The starting design is an antibody Fv modelled against a DUF3718 domain-containing protein from Sphingomonadales, where it sits mostly on loops. All structures and binding effects described here come from prediction, not from laboratory tests.

Target: MNQLIVASLALILTAGSAAAHPQAAKACDLTVNFGSYAMGIDRPTFTKVEQLLARDRGVARSDQQRWGREGEVTICVDTKRRADTTRLYSRIRALFPRKPRGPLTVETASGAKFQSPRSLPHG

Starting design: VH: EVQLVQSGAEVKKPGSSVKVSCKASGGIFLDYVFSWVRQAPGQGLEWMGVIAHKYGAANYAQKFQGRVTITADESTSTAYMELSSLRSEDTAVYYCARRSRSLSSHVLEYWGQGTLVTVSS VL: NFMLTQPHSVSESPGKTVTISCTRSSGSIGDSPVQWYQQRPGSAPTTVIYENNKRPSGVPDRFSGSIDSSSNSASLTISGLKTEDEADYYCQSFDIQTNYLVFGGGTKLTVL

Predicted structure:
């Protein structure tokens, strides 16, 4: 198992206020996570989020980190101002479809979080 | 032991539809991901699509979008592939294949015996 | 999306070693793990290598797999060839841009 994949997930979950990262560096102002239902990530939504981030003037930095074998990826965004973080969170959340092709999460460093609805066990 | 047993050979006319079944035994059906792969005579393997029934999700190769539907029935432990608007070039052996719960692997661990579908006028 | 290119055929004598190549046309071979399948005439494929270099239970250790980033390819190597190894072999990977499985064109191995 790739240690980076485990560390990335654990750091997101454990990087909370308890200083789970010994380096004390803030990871990201905004995080968007693209998981897989065993069929790859929701590529259309990922493309929309990439395009939004590339065009938004409030983005200072955007980095991608792969962590799985099916294209699973986390986008780490630093914004120029705190208001940009709140605005981008809302814009990205609005891009999440009702029926995603893989699990989607958007989260801010301040603790706002939205996860896509789970798919039902059967149709 | 895991087994995938497919329905028997079919002869179809152009423009019709075929529905191939794939009955799985062994393990927990909801944990499996089923792909359908076809092989025209003398040709290679061609992926058609996949269903992850546990999540209510399916994905299809672009070539088959709009013509293929992949479903599963947990109560009978059976996956299905239906291909509509059949043409002569759809003549092939159709395989179902599955993988276990490992979501990080795209290996097709178990294969059915194949179902020959012949499309002729 | 990308293609996986294999030689159409290879042949070698019993007891010898053969290597079957699988070259990825665009993107990196390392973007997704490579699987190898064996298909004997009249039969369904079976897995001989998964995740680049792993063998399923029951597959002899004379089957091995590797990837090479410099040539952007995967390889299946069969040592100590036996007549029972005569089959078609397919490589397979996953296209993370389309979420499609991609098969190589297949290689017919003849053991003379």
């Amino acid at each position: 198992m790739n240690q980076l994949i485990v560390a990335s997930l654990a750091l997101i979950l454990t990087a909370g206020s308890a200083a789970a990262h010994p380096q004390a560096a803030k990871a990201c102002d905004l995080t968007v996570n693209f998981g897989s239902y065993a069929m790859g990530i929701d590529r259309p939504t990922f493309t929309k989020v990439e395009q939004l981030l590339a065009r938004d003037r409030g983005v200072a930095r955007s980095d991608q980190q792969r962590w799985g074998r099916e294209g699973e990826v986390t986008i780490c965004v630093d914004t120029k101002r705190r208001a940009d973080t709140t605005r981008l969170y809302s814009r990205i959340r609005a891009l999440f479809p009702r029926k995603p092709r893989g699990p989607l999460t958007v989260e801010t460093a301040s603790g706002a979080k939205f996860q896509s609805p789970r798919s039902l066990p059967h149709g | 032991e895991v087994q995938l047993v497919q329905s028997g050979a079919e002869v179809k006319k152009p423009g019709s539809s075929v529905k191939v079944s794939c009955k799985a035994s062994g393990g927990i059906f909801l944990d499996y991901v089923f792909s359908w792969v076809r092989q025209a005579p003398g040709q290679g393997l061609e992926w058609m699509g996949v269903i992850a029934h546990k999540y209510g999700a399916a994905n299809y190769a672009q070539k088959f979008q709009g013509r293929v539907t992949i479903t599963a029935d947990e109560s009978t432990s059976t996956a299905y592939m239906e291909l509509s608007s059949l043409r002569s070039e759809d003549t092939a052996v159709y395989y179902c294949a599955r993988r276990s719960r490992s979501l990080s692997s795209h290996v097709l661990e178990y294969w059915g015996q194949g179902t020959l579908v012949t499309v002729s006028s | 999306n990308f293609m996986l290119t294999q030689p159409h055929s290879v042949s070698e004598s019993p007891g010898k070693t053969v290597t079957i190549s699988c070259t990825r046309s665009s993107g990196s071979i390392g973007d997704s793990p490579v699987q190898w399948y064996q298909q004997r005439p009249g039969s369904a494929p079976t897995t001989v290598i998964y995740e680049n270099n792993k063998r399923p239970s029951g597959v002899p250790d004379r089957f091995s797999g590797s990837i090479d980033s410099s040539s952007n390819s995967a390889s299946l190597t069969i040592s100590g060839l036996k007549t029972e190894d005569e089959a078609d072999y397919y490589c397979q990977s996953f296209d993370i841009q389309t979420n499609y499985l991609v098969f190589g064109g297949g290689t017919k191995l003849t053991v003379l």

Numbering is sequential along each chain. Antibody residues are marked VH or VL, and unmarked residues belong to the target.

CDR-H2 rests on the target's Tyr37, Met39 and His122, while CDR-H3 reaches Ala38, Arg69 and Glu70. CDR-L3 lies between the Met39–Arg43 stretch and Glu70–Gly71, and VL Glu51 forms a salt bridge with Arg69. Each design is made from and compared with the reference, the best design so far, which is initially the starting one.

## Design 1

What follows from VH Asn59→Ser + VH Arg99→Lys? VH Asn59 hydrogen-bonds to Arg101, while VH Arg99 bonds to the Ala38 backbone and forms a salt bridge with Glu70.

Predicted binding is essentially unchanged, and the reference stays. The serine only grazes Met39 and Arg101, and the lysine only grazes Ala38, suggesting that the lost polar bonds contribute little overall.

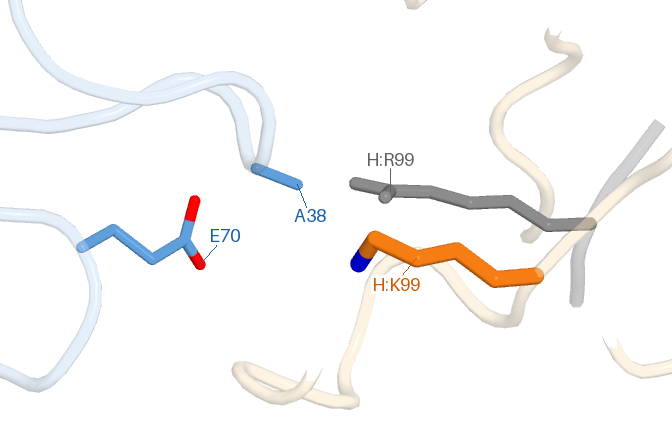
VH Arg99→Lys, with the old side chain in gray, the new one in orange, and target Ala38 and Glu70 in blue. Throughout, dashed lines are the polar contacts of just the one model drawn; the description keeps to bonds found in a majority of the models.

## Design 2

VH His106 lies against Glu70. VL Ile96 rests on Gly71, and its backbone hydrogen-bonds to Arg43. How does VH His106→Asp + VL Ile96→Tyr fare?

Predicted affinity decreases sharply, and the pair is dropped. The antibody cannot be placed with confidence, so its contacts are unknown. Repulsion between the aspartate and Glu70 is plausible, as is crowding by the tyrosine.

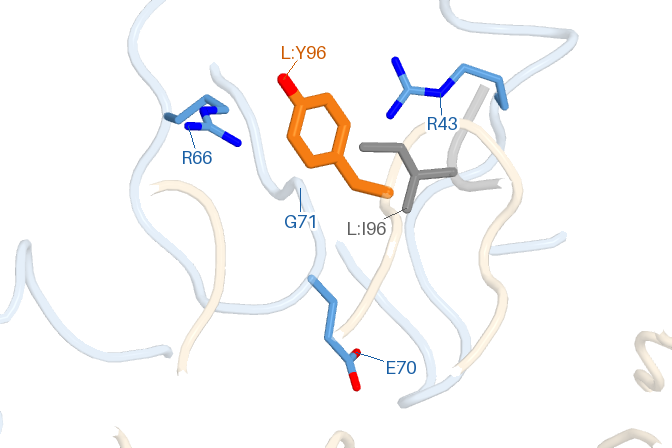
VL Ile96→Tyr with target Arg43, Arg66, Glu70 and Gly71.

## Design 3

What does VH Val33→Met + VL Ile96→Gly do, given that the valine only brushes Ala38 and the isoleucine covers Gly71?

It is predicted to be strongly deleterious and is not kept. No reliable pose emerges. Glycine removes the side chain and may loosen CDR-L3, though the methionine could share the blame.

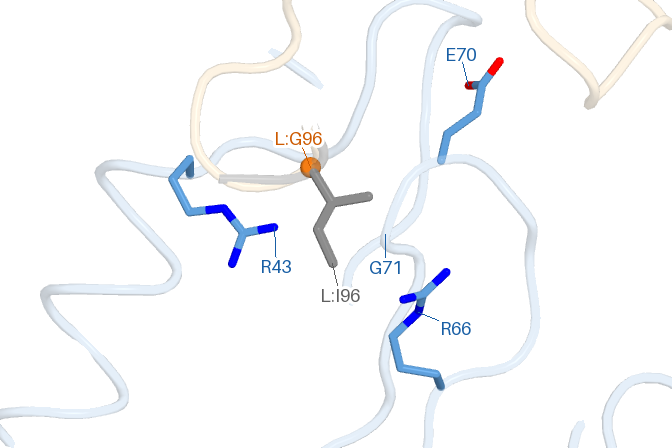
VL Ile96→Gly, laid onto the reference pose, with target Arg43, Arg66, Glu70 and Gly71.

## Design 4

VH Ile28 makes no lasting target contact, whereas VL Ile96 meets Arg43 and Gly71. What is the effect of VH Ile28→Thr + VL Ile96→Phe?

Predicted binding is reduced, so the reference stands. The threonine also stays off the target. The phenylalanine keeps the backbone bond to Arg43 and spreads over Arg66, Glu70 and Gly71, while VL Phe94 loses contact with Glu70. The ring probably fits this site less well than isoleucine, despite touching more of it.

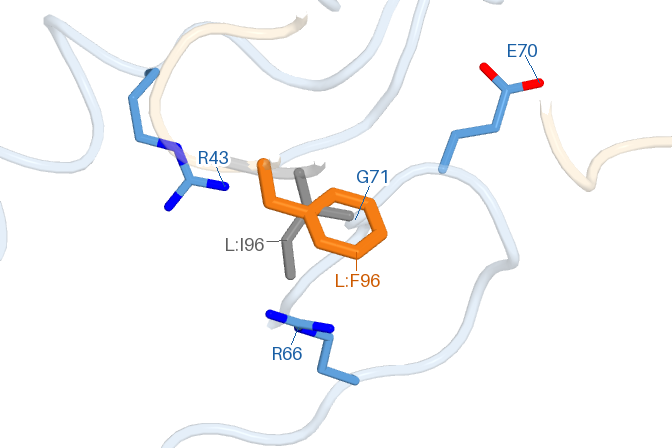
VL Ile96→Phe with target Arg43, Arg66, Glu70 and Gly71.

## Design 5

What happens with VH Val33→Leu + VH Arg99→Gly? The valine lightly touches Ala38, and the arginine bonds to Ala38 and Glu70.

The pair is predicted to be neutral and is not adopted. The pose shifts: the glycine has no stable contact, the leucine settles against Ala38 and Met39, and VH Tyr55 reaches Pro121. New nonpolar packing may offset the lost bonds, or those bonds may matter little.

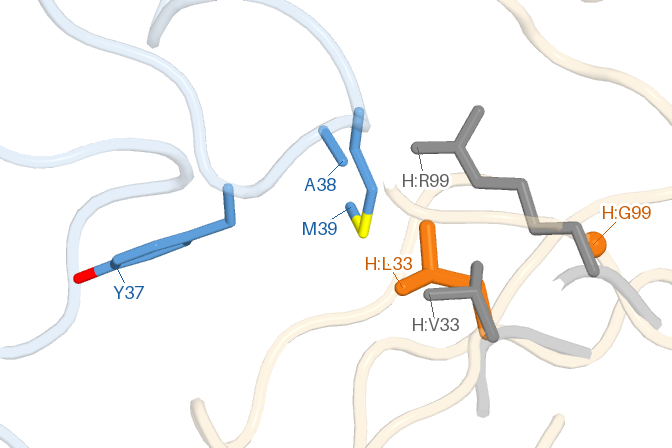
VH Val33→Leu + VH Arg99→Gly with target Tyr37, Ala38 and Met39, the old binder laid onto the new pose.

## Design 6

How does VH Arg99→Gly + VL Gln97→Asn compare? The arginine engages Ala38 and Glu70, and the glutamine just reaches Arg43.

Predicted affinity stays about level, leaving the reference in place. The asparagine likewise skims Arg43. The glycine loses the arginine's contacts, but VH Ser105 now meets Ala38 and bonds to Glu70 through its own backbone, so CDR-H3 appears able to compensate.

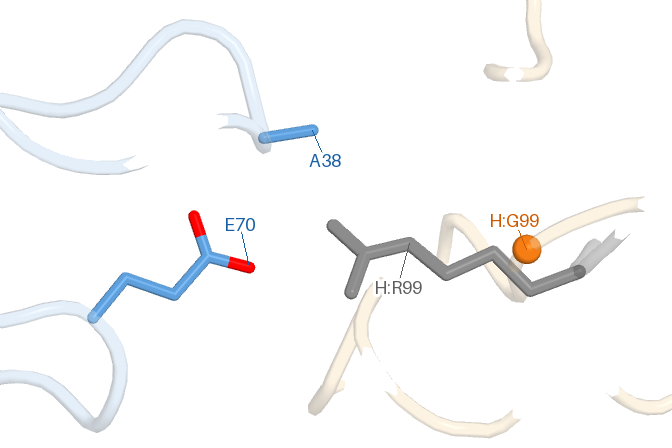
VH Arg99→Gly with target Ala38 and Glu70.

## Design 7

VH His53 leans on His122, and VH Ser105 is in faint contact with Glu70. What comes of VH His53→Ser + VH Ser105→Tyr?

Predicted binding is about unchanged, and neither substitution is retained. VH position 53 lets go of His122, while the tyrosine lies against Ala38 and Glu70. The loss and gain may cancel, or both may be minor.

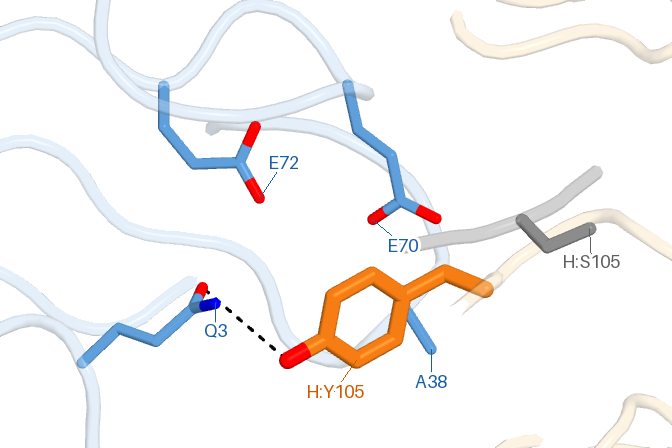
VH Ser105→Tyr with target Ala38, Glu70 and Glu72.

## Design 8

What results from VL Phe94→Asn + VL Ile96→Trp? The phenylalanine sits against Gly40 and Glu70, and the isoleucine against Gly71.

Predicted binding is greatly reduced, and the design is set aside. There is no trustworthy pose to inspect. Removing one nonpolar surface while enlarging another may spoil the fit of CDR-L3 between the target loops.

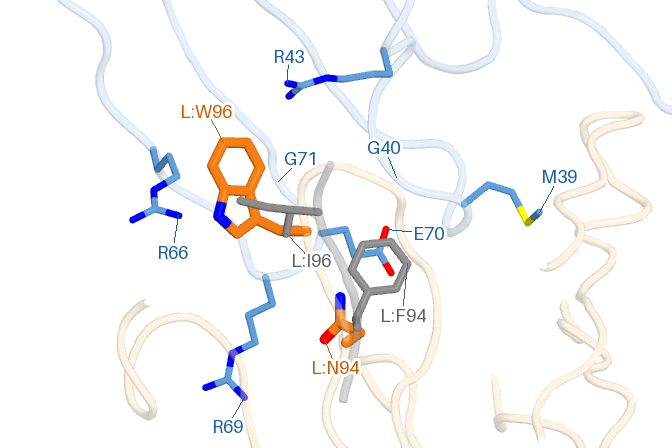
VL Phe94→Asn + VL Ile96→Trp with target residues including Gly40, Arg43, Glu70 and Gly71.

## Design 9

VH Ala58 grazes Met39 and Arg101, and VH Arg99 bonds to Ala38 and Glu70. Where does VH Ala58→Tyr + VH Arg99→Ser lead?

Predicted binding is improved, and this design becomes the reference. The tyrosine's contacts remain marginal, and the serine has none that persist. The VH Ser105 backbone gains a bond to Glu70, while VH Ala52 leaves Met39. These contacts do not clearly explain the gain.

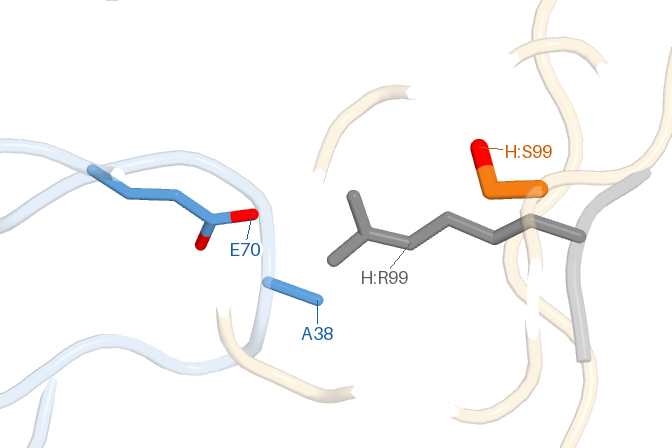
VH Arg99→Ser with target Ala38 and Glu70.

## Design 10

What does VH Ala57→Val + VH Leu103→Asp change? The alanine rests on Met39, and the leucine has no consistent target contact.

Predicted affinity increases, and both substitutions enter the reference. The valine spans Tyr37 and Met39, and the aspartate just reaches Arg69. VH His106 gains a hydrogen bond to Glu70, while VH Ser104 eases off Arg69. Fuller nonpolar packing, a negative charge near Arg69, or both may be responsible.

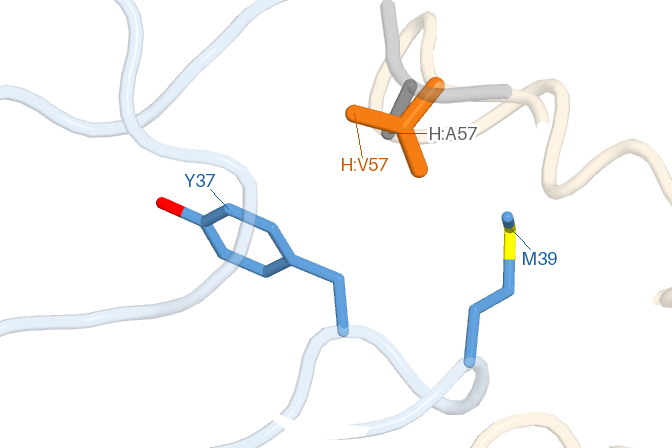
VH Ala57→Val with target Tyr37 and Met39.

## Design 11

VH Tyr55 lies on Tyr37, and VL Phe94 now covers Met39, Gly40 and Glu70. What follows when VH Tyr55→Phe + VL Phe94→Tyr removes one hydroxyl and adds another?

The pair is predicted to be deleterious and is dropped. VH Phe55 still meets Tyr37, but VL Tyr94 trades its packing for hydrogen bonds to the Met39 and Gly40 backbone. Those bonds may not repay the cost of taking the hydroxyl out of water, though its effect is not isolated.

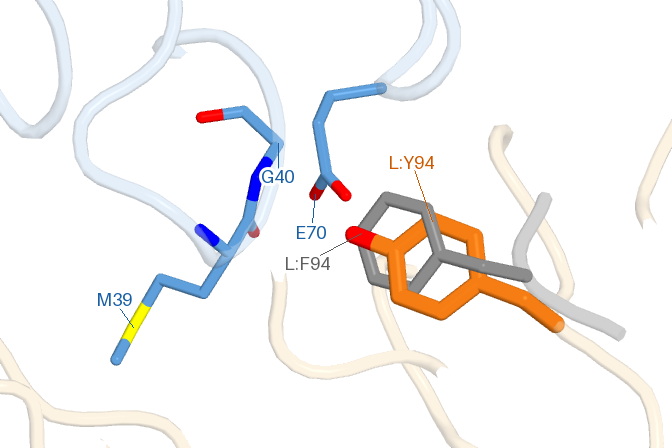
VL Phe94→Tyr with target Met39, Gly40 and Glu70.

## Design 12

How does VH Tyr55→Leu + VL Asn99→Thr fare? The tyrosine contacts Tyr37, while the asparagine lies along Met39 and Gly40 and hydrogen-bonds to the Ile41 backbone.

Predicted affinity decreases steeply, so the reference holds. No dependable pose is found. Leucine may replace the aromatic contact poorly, and threonine may be too short to reach Ile41.

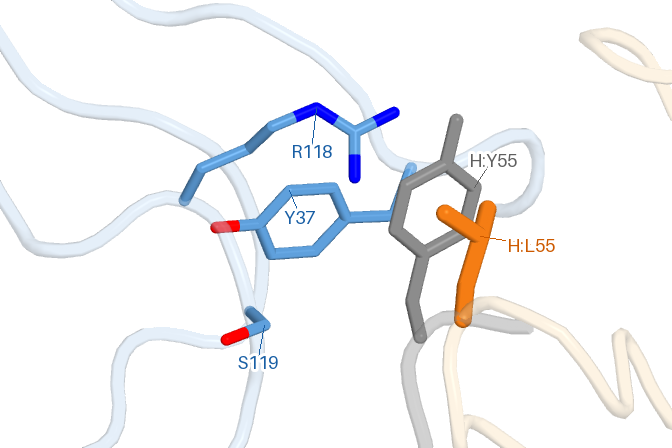
VH Tyr55→Leu with target Tyr37, Arg118 and Ser119.

## Design 13

VH His106 touches Arg69 and hydrogen-bonds to Glu70, while VL Gln97 skims Arg43. What is the effect of VH His106→Gln + VL Gln97→Asn?

It is predicted to be neutral and is not carried forward. VL Asn97 stays peripheral, VH Gln106 bonds to the Arg69 backbone, and VH Ser104 picks up Glu70. This target loop seems to accept alternative hydrogen-bond partners.

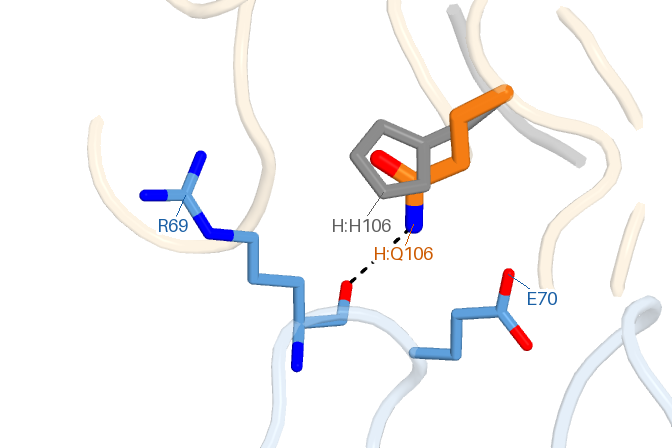
VH His106→Gln with target Arg69 and Glu70.

## Design 14

What comes of VH Ser102→Ile + VL Phe94→Leu? The serine has no lasting contact, and the phenylalanine meets Met39, Gly40 and Glu70.

Predicted binding is roughly unchanged, and the reference remains. The isoleucine brushes Ser36, Tyr37 and Glu70, and the leucine retains Met39 and Glu70. Nearby packing rearranges, with VH Trp47 meeting Met39 as VH Val57 leaves it. A nonpolar side chain without a ring may suffice at VL position 94.

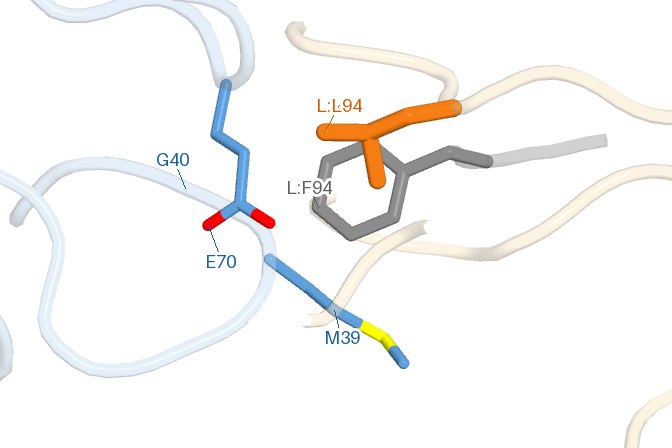
VL Phe94→Leu with target Met39, Gly40 and Glu70.

## Design 15

VH Asn59 now only grazes Met39 and Arg101, while VH Ser105 hydrogen-bonds to Glu70 and the Ala38 backbone. What does VH Asn59→Tyr + VH Ser105→Glu do?

Predicted binding is severely reduced, and the pair is discarded. The tyrosine rests on Met39 and Arg101 and bonds to the Ile41 backbone, but VH Val57 loses Tyr37 and Met39. The glutamate gives up the serine's bonds and sits near Glu70, which also loses its bond to VH His106. Charge repulsion is a likely cause, and displaced CDR-H2 packing may add to it.

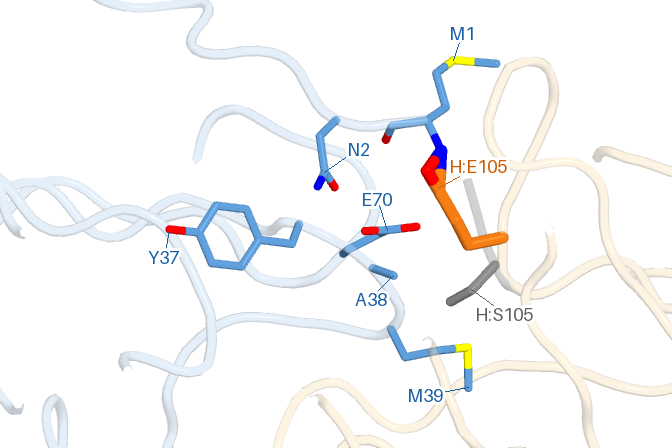
VH Ser105→Glu with target Tyr37, Ala38, Met39 and Glu70.

## Design 16

What happens with VH Ser104→Ile + VL Phe94→Tyr? The serine lightly touches Arg69 and Glu70, and the phenylalanine covers Met39, Gly40 and Glu70.

This combination is predicted to be highly deleterious and is not kept. The isoleucine's contacts remain faint. The tyrosine again bonds to the Met39 and Gly40 backbone, this time while still lying against Met39 and Glu70. The contacts do not explain so large a drop, though burying the hydroxyl or losing the small polar serine could contribute.

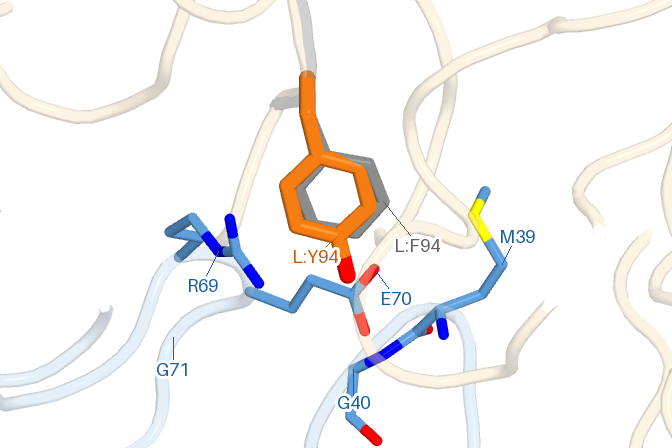
VL Phe94→Tyr with target Met39, Gly40 and Glu70, the old binder laid onto the new pose.

## Design 17

Neither VH Ser99 nor VH Arg101 holds a stable contact with the target. How does VH Ser99→Arg + VH Arg101→Ile compare?

The pair is predicted to be beneficial and joins the reference. VH Arg99 bonds to the Ala38 backbone, and VH Ile101 rests against Ala38. CDR-H2 also engages the target's tail: VH His53 bonds to the His122 backbone, VH Tyr58 lies on His122, and VH Gly56 pairs backbone to backbone with Leu120. Since earlier designs tolerate losing VH Arg99, the isoleucine and the tail contacts may matter more, but no design separates their effects.

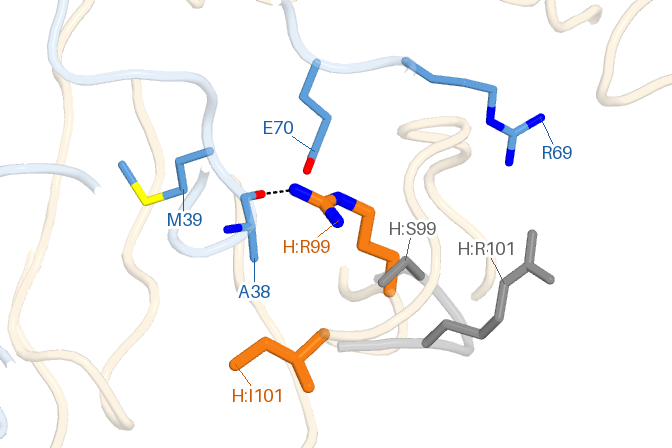
VH Ser99→Arg + VH Arg101→Ile with target Ala38, Met39, Arg69 and Glu70.

## What the predictions favor

Design 17 is the best of the series, with predicted binding greatly improved over the start. Its net substitutions are VH Ala57→Val + VH Ala58→Tyr + VH Arg101→Ile + VH Leu103→Asp, and its interface is modelled with confidence.

Final design: VH: EVQLVQSGAEVKKPGSSVKVSCKASGGIFLDYVFSWVRQAPGQGLEWMGVIAHKYGVYNYAQKFQGRVTITADESTSTAYMELSSLRSEDTAVYYCARRSISDSSHVLEYWGQGTLVTVSS VL: NFMLTQPHSVSESPGKTVTISCTRSSGSIGDSPVQWYQQRPGSAPTTVIYENNKRPSGVPDRFSGSIDSSSNSASLTISGLKTEDEADYYCQSFDIQTNYLVFGGGTKLTVL

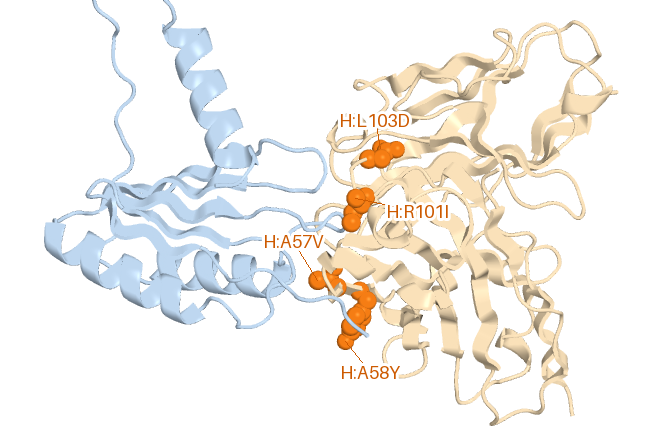
The whole final complex, with the target in pale blue, the binder in pale orange, and side chains that differ from the start as orange spheres.

Because substitutions always come in pairs here, preferences at single positions are inferences. Around the target's Tyr37–Gly40 loop, the predictions favor nonpolar cover from VH Val50, Ala52, Tyr55, Val57 and Ile101. VL Asn99 adds a hydrogen bond to the Ile41 backbone, and VH His53, Gly56 and Tyr58 hold the target's tail. VH position 99 is permissive, and its starting salt bridge appears dispensable.

Around Arg69 and Glu70, the predictions favor uncharged polar side chains at VH positions 104 to 106, with the acidic VL Glu51 and perhaps VH Asp103 near Arg69. Acids at VH positions 105 and 106, beside Glu70, accompany large predicted losses.

CDR-L3 appears the least forgiving. The predictions favor phenylalanine or leucine at VL position 94 and isoleucine at VL position 96. They argue against tyrosine or asparagine at the former, against glycine or an aromatic ring at the latter, and against giving up VL Asn99 together with the ring of VH Tyr55.